Substitutions in a minibinder against 2-deoxy-D-gluconate 3-dehydrogenase

A loop threonine, hydrogen-bonded to the backbone of a binder strand, marks this site on 2-deoxy-D-gluconate 3-dehydrogenase from Bacillota. The binder is a 67-residue miniprotein that presents a helix and three strands. None of these binders has been made or assayed, so structures and binding effects alike are predictions.

Target sequence: MNLELDGRVALVSGCSQGLGYACVRTLARHGADIFGVSIGDDSALKKEVEALGRSYHSLTVSLTTPGSIHDVMKEVLAAYGHVDILLNFAGILKKEDTLEISRQAFQSALDINVTAAFTLSQEVIRQFIRQGHGGKIINASGILPYGTSEYCAYFTSKGAVEAMTKYMAHEFAGRDIQINAITLGFMNEGNRLQSGDGQNDDLSVLKEIPAGRWGTWQDLDGLLLVLCSAAGNYINGACIPLDGGYSI

Starting binder: HRRRDGMTVRQLDVVFIADNNKEIVARVEELFKQIRDAGGVIDNTQALVKELPDGRYRVEVTITYLR

Co-folded model of the target and the binder:
Amino acid sequence: MNLELDGRVALVSGCSQGLGYACVRTLARHGADIFGVSIGDDSALKKEVEALGRSYHSLTVSLTTPGSIHDVMKEVLAAYGHVDILLNFAGILKKEDTLEISRQAFQSALDINVTAAFTLSQEVIRQFIRQGHGGKIINASGILPYGTSEYCAYFTSKGAVEAMTKYMAHEFAGRDIQINAITLGFMNEGNRLQSGDGQNDDLSVLKEIPAGRWGTWQDLDGLLLVLCSAAGNYINGACIPLDGGYSI
Amino acid sequence: HRRRDGMTVRQLDVVFIADNNKEIVARVEELFKQIRDAGGVIDNTQALVKELPDGRYRVEVTITYLR
Repeated sequence: MNLELDGRVALVSGCSQGLGYACVRTLARHGADIFGVSIGDDSALKKEVEALGRSYHSLTVSLTTPGSIHDVMKEVLAAYGHVDILLNFAGILKKEDTLEISRQAFQSALDINVTAAFTLSQEVIRQFIRQGHGGKIINASGILPYGTSEYCAYFTSKGAVEAMTKYMAHEFAGRDIQINAITLGFMNEGNRLQSGDGQNDDLSVLKEIPAGRWGTWQDLDGLLLVLCSAAGNYINGACIPLDGGYSI
Repeated sequence: HRRRDGMTVRQLDVVFIADNNKEIVARVEELFKQIRDAGGVIDNTQALVKELPDGRYRVEVTITYLR
């Protein structure tokens, strides 16, 4: 079984912190060259990837900025000539009471979490088809935080991401394109689904996780490498919980 | 030791108008400096950008951090 990614180019949105940062390090450690997209500071990540002997290029932009998707595709192809893996890990949590969230705040969660991932995926799938040897797309989803009224917009957006994952996976399967999602639970670092007001809920959330602990980025490494490598070629349209049993 | 012992997750939401992406990035970096100067550690940053009729951008930045 080969989980190595030598010769692969990974385009990663949301790369400057959290999930995207951790995943870039793991992919680079296993031989991938990286193109990062985020609005955050990625200078530390660039140094880490280059210290591993891999190439790092990036564009500092929001994927909601007009023209940004075209600019990202132009820059990744200028740097590498191809793309093999897309991680759609840019995302925002809009924490608002279900009956108080404005239409505009609800729409902004969809614009960032759904539309940006869709439009980037659209261009990357076109590129996979031009290249003629398939590719991998991994979307970020999240668990439903039981016992709250604050995550309707967020969870709605992640339901849309999971629906999109399944639909596109089915549609493009014949092109050797696999499209999957990781449904993240509560993580100790990086992606923090807010459990109510934070500190007040930490112990109560922990009691709801059957594994009895927060997730770590090491918990993700194996799944990420399987999904991004040839080992994952028969995994398609899956939305895979990484949550310590929380959602069962 | 776990990173959130003694720290809480906080959120900063800022809306501003910008002429271009360079200005957006510079304003975000200024917000990072304010948070770090107050002892915070940046956790996540996102920007929603919409074009206005006059060609400028309305930018909504959401930053989560630990402090």

Each trial alters the reference, meaning the best binder so far, and is judged against it.

The first trial, Val9→Phe, replaces a first-strand valine that rests on target Gln194. With this substitution, the target is predicted to find the binder a tighter partner. The ring now lies against target Arg192, probably offering it a broader surface than valine can. Phe9 is carried forward.

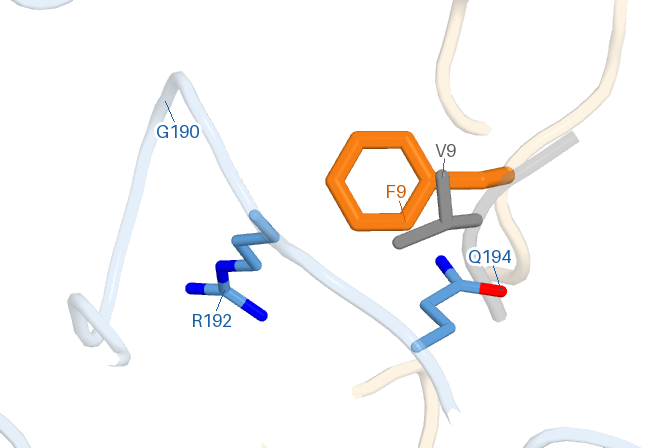
Val9→Phe near target Gly190, Arg192 and Gln194, with the old side chain gray, the new one orange and target residues blue. The close-ups each come from a single predicted structure, whose polar contacts are dashed; the description keeps to bonds found in a majority of the models.

Glu29→Arg changes a helix residue that has no lasting contact with the target. In the model, this variant seems to bind more strongly than the reference. The pose shifts and Arg29 settles against target Asp41, where a positive side chain is plausibly more welcome than another acid. This becomes the reference.

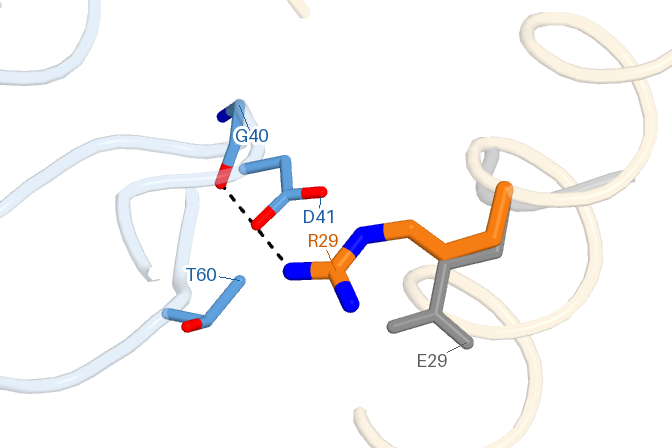
Glu29→Arg near target Gly40, Asp41 and Thr60.

Phe32→Tyr adds a hydroxyl to a ring on the helix that covers target Gly40. Predicted affinity is about the same as the reference's. Tyrosine covers the same glycine, so the hydroxyl apparently adds little. Elsewhere, binder Phe9 picks up target Leu193 while binder Val28 leaves target Ile39. The reference stands.

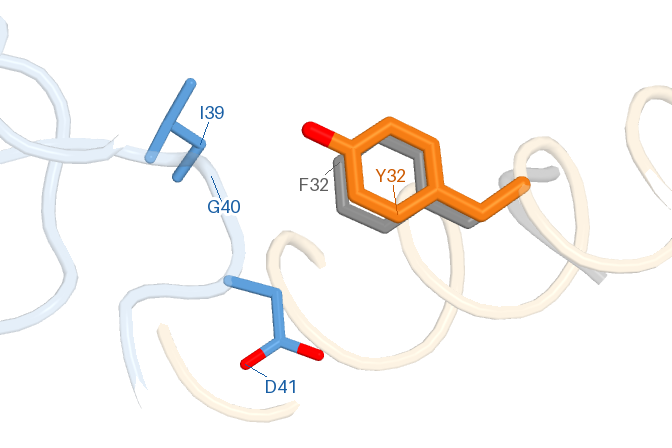
Phe32→Tyr near target Ile39, Gly40 and Asp41.

Val28→Lys replaces the helix valine that sits against target Ile39. The substitution is predicted to disfavor binding heavily. The variant cannot be placed reliably on the target, so there are no contacts to read, but a long, charged chain is probably a poor neighbor for isoleucine. Valine stays.

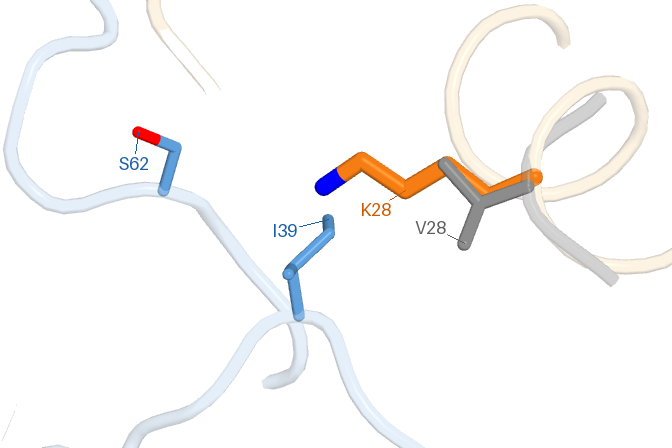
Val28→Lys, overlaid on the reference pose, near target Ile39 and Ser62.

Arg2→Lys alters a loop residue whose backbone hydrogen-bonds to target Asp202. Where this substitution is made, computed affinity is essentially preserved. Lysine finds no stable partner, which suggests that the hydrogen bond is worth little. Arg2 remains.

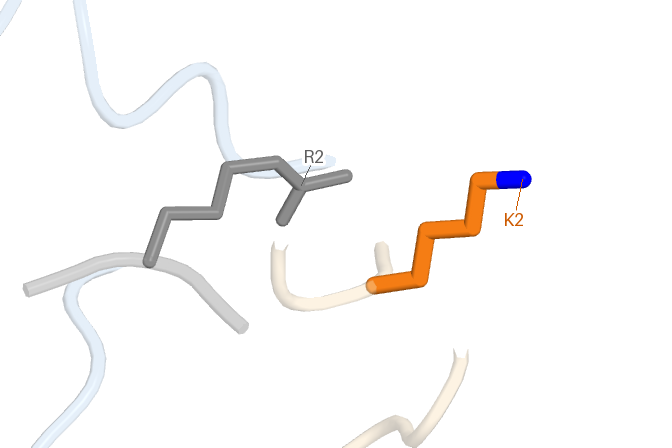
Arg2→Lys, with the old binder overlaid on the new pose and no target residue close enough to draw.

Asp13→Glu lengthens a first-strand acid that pairs with target Lys94. As a result, modelled affinity is neither gained nor lost to any clear degree. Glutamate makes the same salt bridge, the flexible lysine presumably accommodating either length. The reference keeps aspartate.

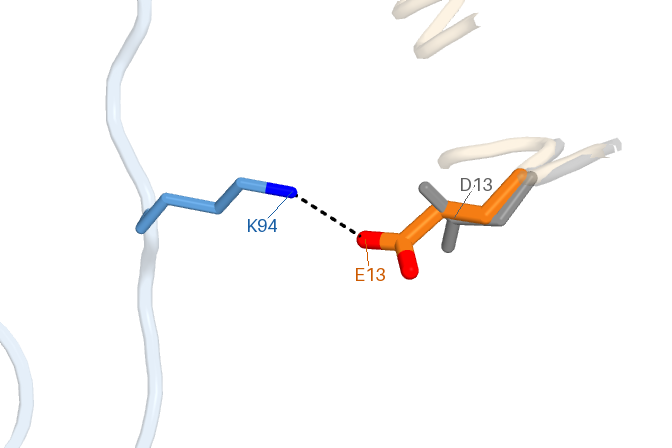
Asp13→Glu beside target Lys94.

Gln46→Pro falls in the second strand, where glutamine lies against target Gly91, Ile92 and Ile112. With proline here, the target is expected to find the binder a far looser partner. Proline touches the same residues, but the pose moves. Binder Phe9 and Gln11 reach target Lys95 and binder Glu60 bonds to target Ser108, while binder Asn21 and Thr45 come off target Val61 and Ile39. Proline lacks an amide hydrogen and restricts the backbone, so it may distort the strand. Glutamine is retained.

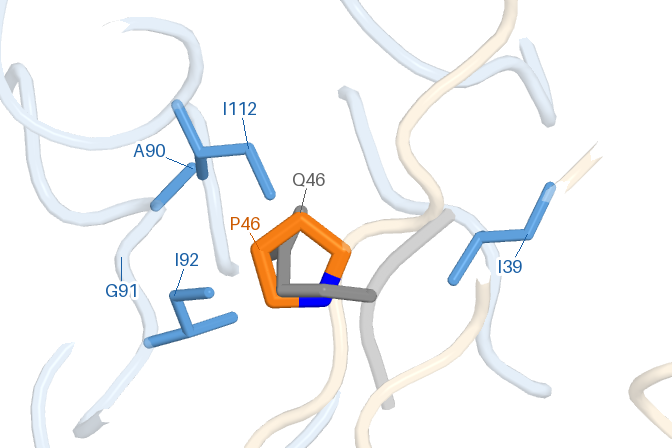
Gln46→Pro among target Ile39, Ala90, Gly91, Ile92 and Ile112.

Arg29→Ala trims the side chain that leans on target Asp41. This variant appears, by prediction, to bind less strongly than the reference. Alanine makes no lasting contact, and binder Arg4 now sits near the like charge of target Arg192. Together with the glutamate comparison, this suggests that arginine contributes something beyond the removal of an acid. Arg29 stays.

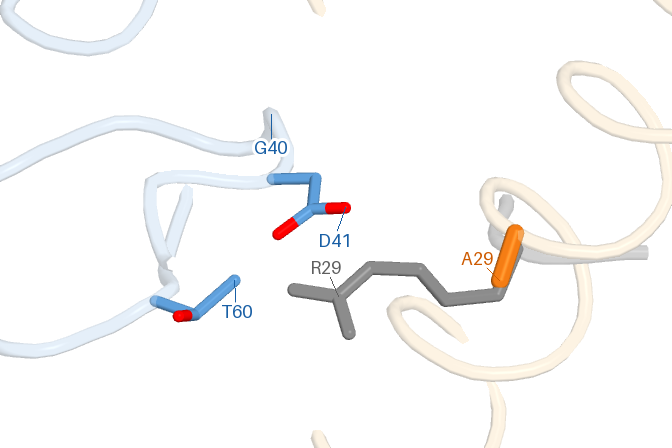
Arg29→Ala near target Gly40, Asp41 and Thr60.

Phe32→Met/Leu48→His changes both the ring over target Gly40 and a second-strand leucine touching target Thr64, Ser108 and Asp111. The pair's computed affinity is higher than the reference's. Methionine still covers Gly40, while histidine keeps leucine's neighbors, adds target Ile112 and hydrogen-bonds to Asp111. Binder Thr45 loses target Ile39. A polar ring plausibly suits this largely polar patch, though neither substitution is tried alone. Both enter the reference.

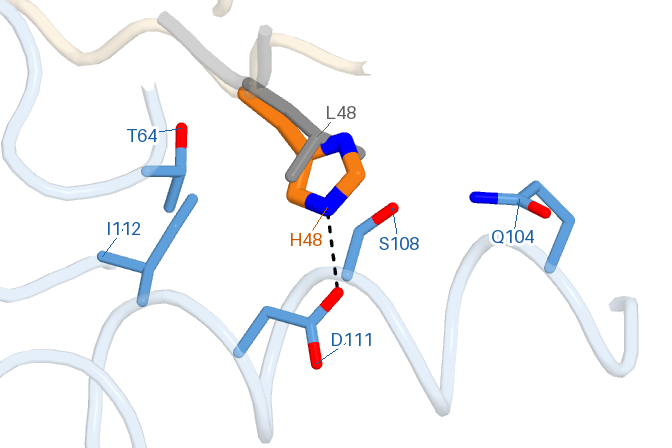
Leu48→His among target Thr64, Gln104, Ser108, Asp111 and Ile112.

Arg2→Lys returns on this new reference, where the arginine only grazes target Glu189 and Trp214. Its predicted influence on binding is neutral. Lysine again has no settled contact, as might be expected at the fringe of an interface, and it is not adopted.

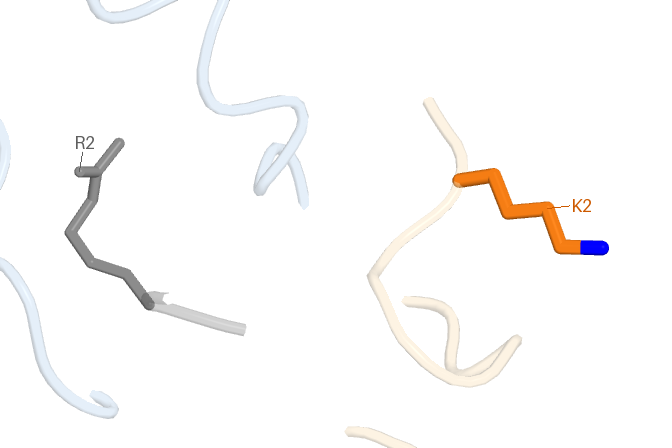
Arg2→Lys, with the old binder superposed on the new pose and no target residue within drawing range.

Arg2→Val puts a short, uncharged side chain in place of that same grazing arginine. Modelled affinity holds roughly level. Valine does not engage the target. Binder Arg29 gains a hydrogen bond to the backbone of target Gly40 and binder Thr45 regains target Ile39, apparently without net benefit. The reference is unchanged.

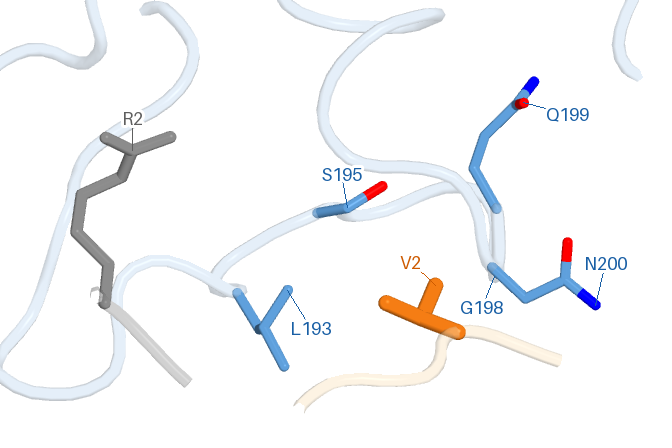
Arg2→Val, with the old binder overlaid on the new pose, near target Leu193, Ser195, Gly198, Gln199 and Asn200.

His48→Phe/Val49→Glu alters adjacent second-strand residues. The histidine bonds to target Asp111, and the valine rests on target Thr65 while its backbone bonds to target Thr64. As a result of the pair, a great deal of predicted affinity is lost, and no trustworthy pose emerges. Phenylalanine cannot make histidine's hydrogen bond, and glutamate puts a charge where a strand-favoring hydrophobe sat. Either could be responsible, and neither is kept.

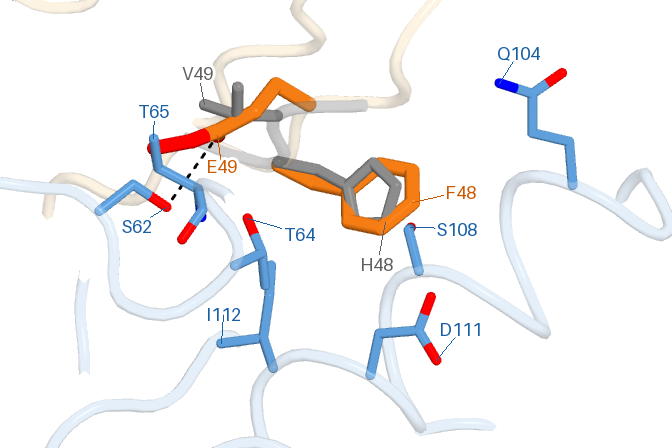
His48→Phe/Val49→Glu near target Ser62, Thr64, Thr65, Gln104, Ser108, Asp111 and Ile112.

Val28→Arg/Asp43→Glu replaces the valine on target Ile39 and a second-strand acid that skims target Gln17, Gly190, Asn191 and Arg192. The target is predicted to find this variant a much looser partner. Its placement is too uncertain to interpret. The resemblance to Val28→Lys points toward a long cation at position 28, although Glu43 may share the blame. Both are set aside.

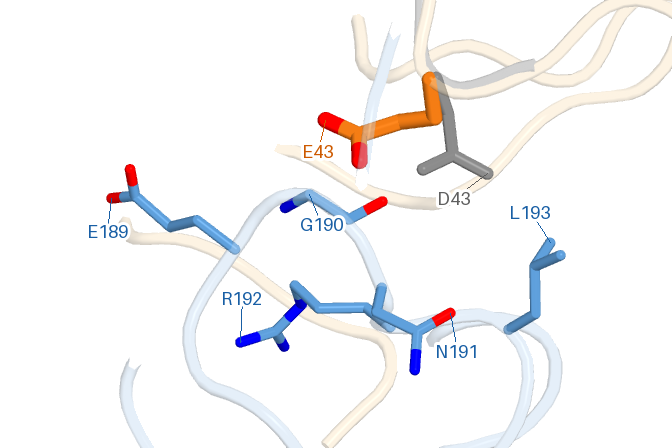
Asp43→Glu, overlaid on the reference pose, near target Glu189, Gly190, Asn191, Arg192 and Leu193.

Met32→Glu/Thr64→Glu changes the methionine over target Gly40 and the binder's own Thr64, a third-strand residue with no regular partner. The variant seems, in the model, to bind about as strongly as the reference. Glu32 only brushes the target, while Glu64 bonds to the backbone of target Leu93 and binder Arg29 to that of target Ile39 and Gly40. Binder Val28 and Thr62 lose their packing against target Ile39 and Ile92. Gains and losses may cancel, and the reference stands.

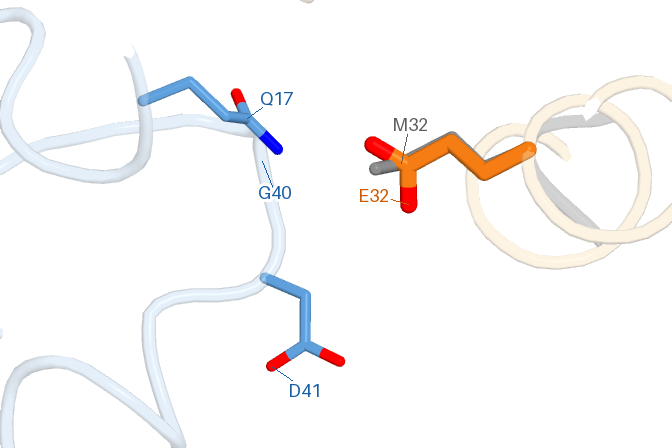
Met32→Glu near target Gln17, Gly40 and Asp41.

Arg2→Ile swaps the loop arginine, lightly touching target Glu189 and Trp214, for a branched hydrophobe. Computed affinity is much the same. Isoleucine makes glancing contact with target Gln194 and Asp202, probably too slight to matter, and is not carried forward.

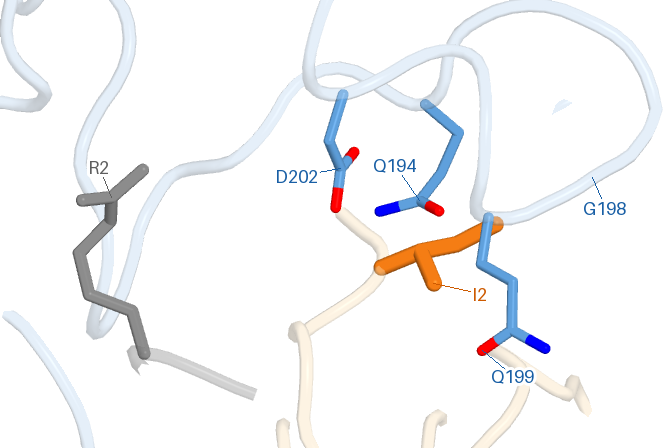
Arg2→Ile, with the old binder overlaid on the new pose, near target Gln194, Gly198, Gln199 and Asp202.

Thr8→Tyr enlarges a first-strand residue that just reaches target Gly198. The modelled effect on binding is neutral. Unlike neighboring Phe9, this ring finds no steady resting place on the target, which likely explains the result. Threonine stays.

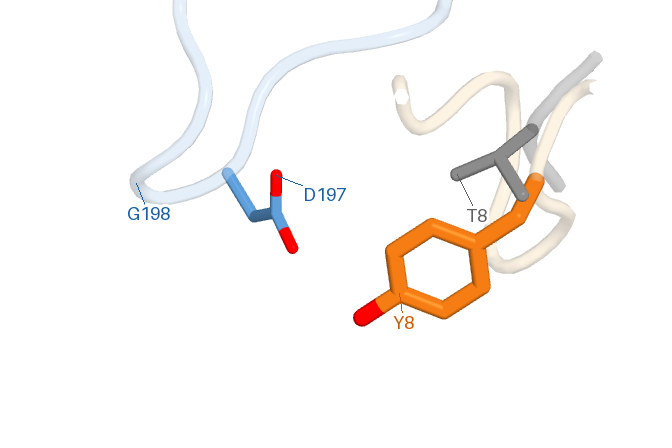
Thr8→Tyr near target Asp197 and Gly198.

Arg2→Ala/Ile42→Pro removes the arginine near target Glu189 and Trp214, along with a second-strand isoleucine lying on target Gln17. Where both changes are made, expected affinity is broadly preserved. Alanine has no stable contact, proline only skims Gln17, and binder Met32 leaves target Gly40. Perhaps in compensation, binder Phe9 meets target Gln194, binder Arg29 forms a salt bridge with target Asp41, and binder Asp43 bonds to the backbone of target Gly190. The reference is retained.

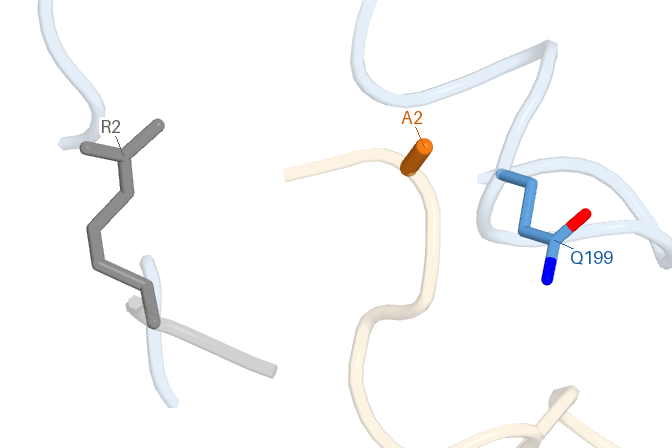
Arg2→Ala, with the old binder overlaid on the new pose, near target Gln199.

Asn21→Met/Met32→Ala alters two helix positions. The asparagine bonds to the backbone of target Thr60 and touches target Val61, and the methionine covers target Gly40. With this pair, predicted affinity is lost. Met21 keeps Val61 but not the hydrogen bond, and Ala32 falls short of the target. Binder Thr45 regains target Ile39, but binder Arg29, Ala47 and Glu60 lose their links to target Asp41, Thr64 and Lys94, respectively. A less well anchored helix may loosen the wider interface, though the two effects cannot be separated. Neither substitution is kept.

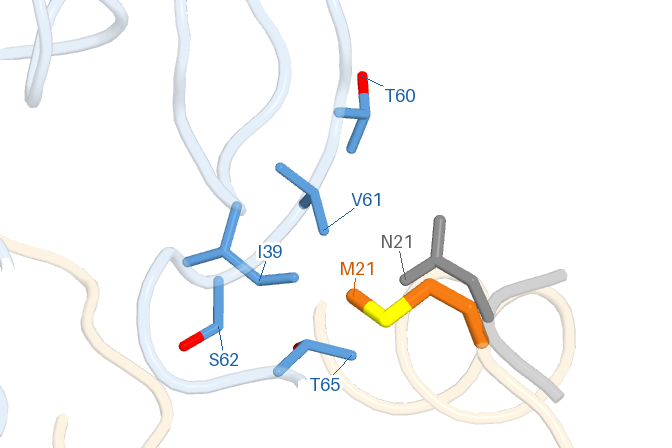
Asn21→Met near target Ile39, Thr60, Val61, Ser62 and Thr65.

The best design of the series carries Val9→Phe/Glu29→Arg/Phe32→Met/Leu48→His. It is predicted to bind far better than the start, with a confidently modelled interface.

Final binder: HRRRDGMTFRQLDVVFIADNNKEIVARVRELMKQIRDAGGVIDNTQAHVKELPDGRYRVEVTITYLR

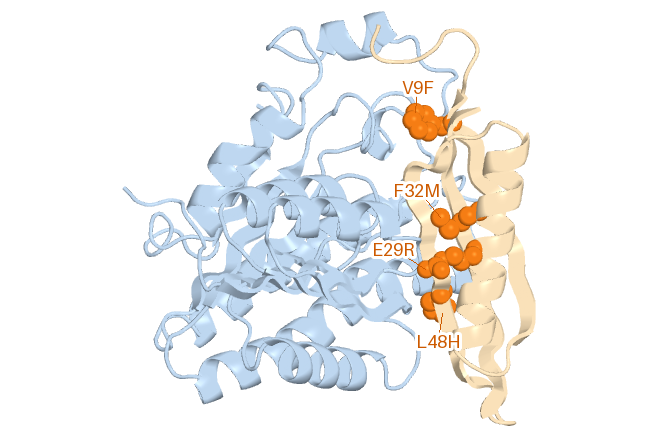
The final complex, with the target pale blue, the binder pale orange and side chains that differ from the start as orange spheres.

The predictions favor a binder whose second strand offers backbone hydrogen bonds, at Ala47 and Val49, to the target loop bearing Ser62 and Thr64. Around that core they favor Gln46 against target Ile92 and Ile112, and a hydrogen-bonding histidine at 48 facing target Asp111, whose benefit is seen only together with Met32. On the helix, the preferred arrangement has a compact hydrophobe at 28 for target Ile39, arginine at 29 for target Asp41, and a hydrogen-bond donor at 21 for the backbone of target Thr60. On the first strand, an aromatic ring at 9 suits target Arg192, and either acid at 13 serves target Lys94.

Binder positions 2 and 8 appear indifferent to the changes tried, and position 32 accepts several larger side chains. The predictions argue against a long cation at 28 and proline at 46, and against the pairs His48→Phe/Val49→Glu and Asn21→Met/Met32→Ala, each of which gives up a hydrogen-bonding side chain along with a hydrophobic one.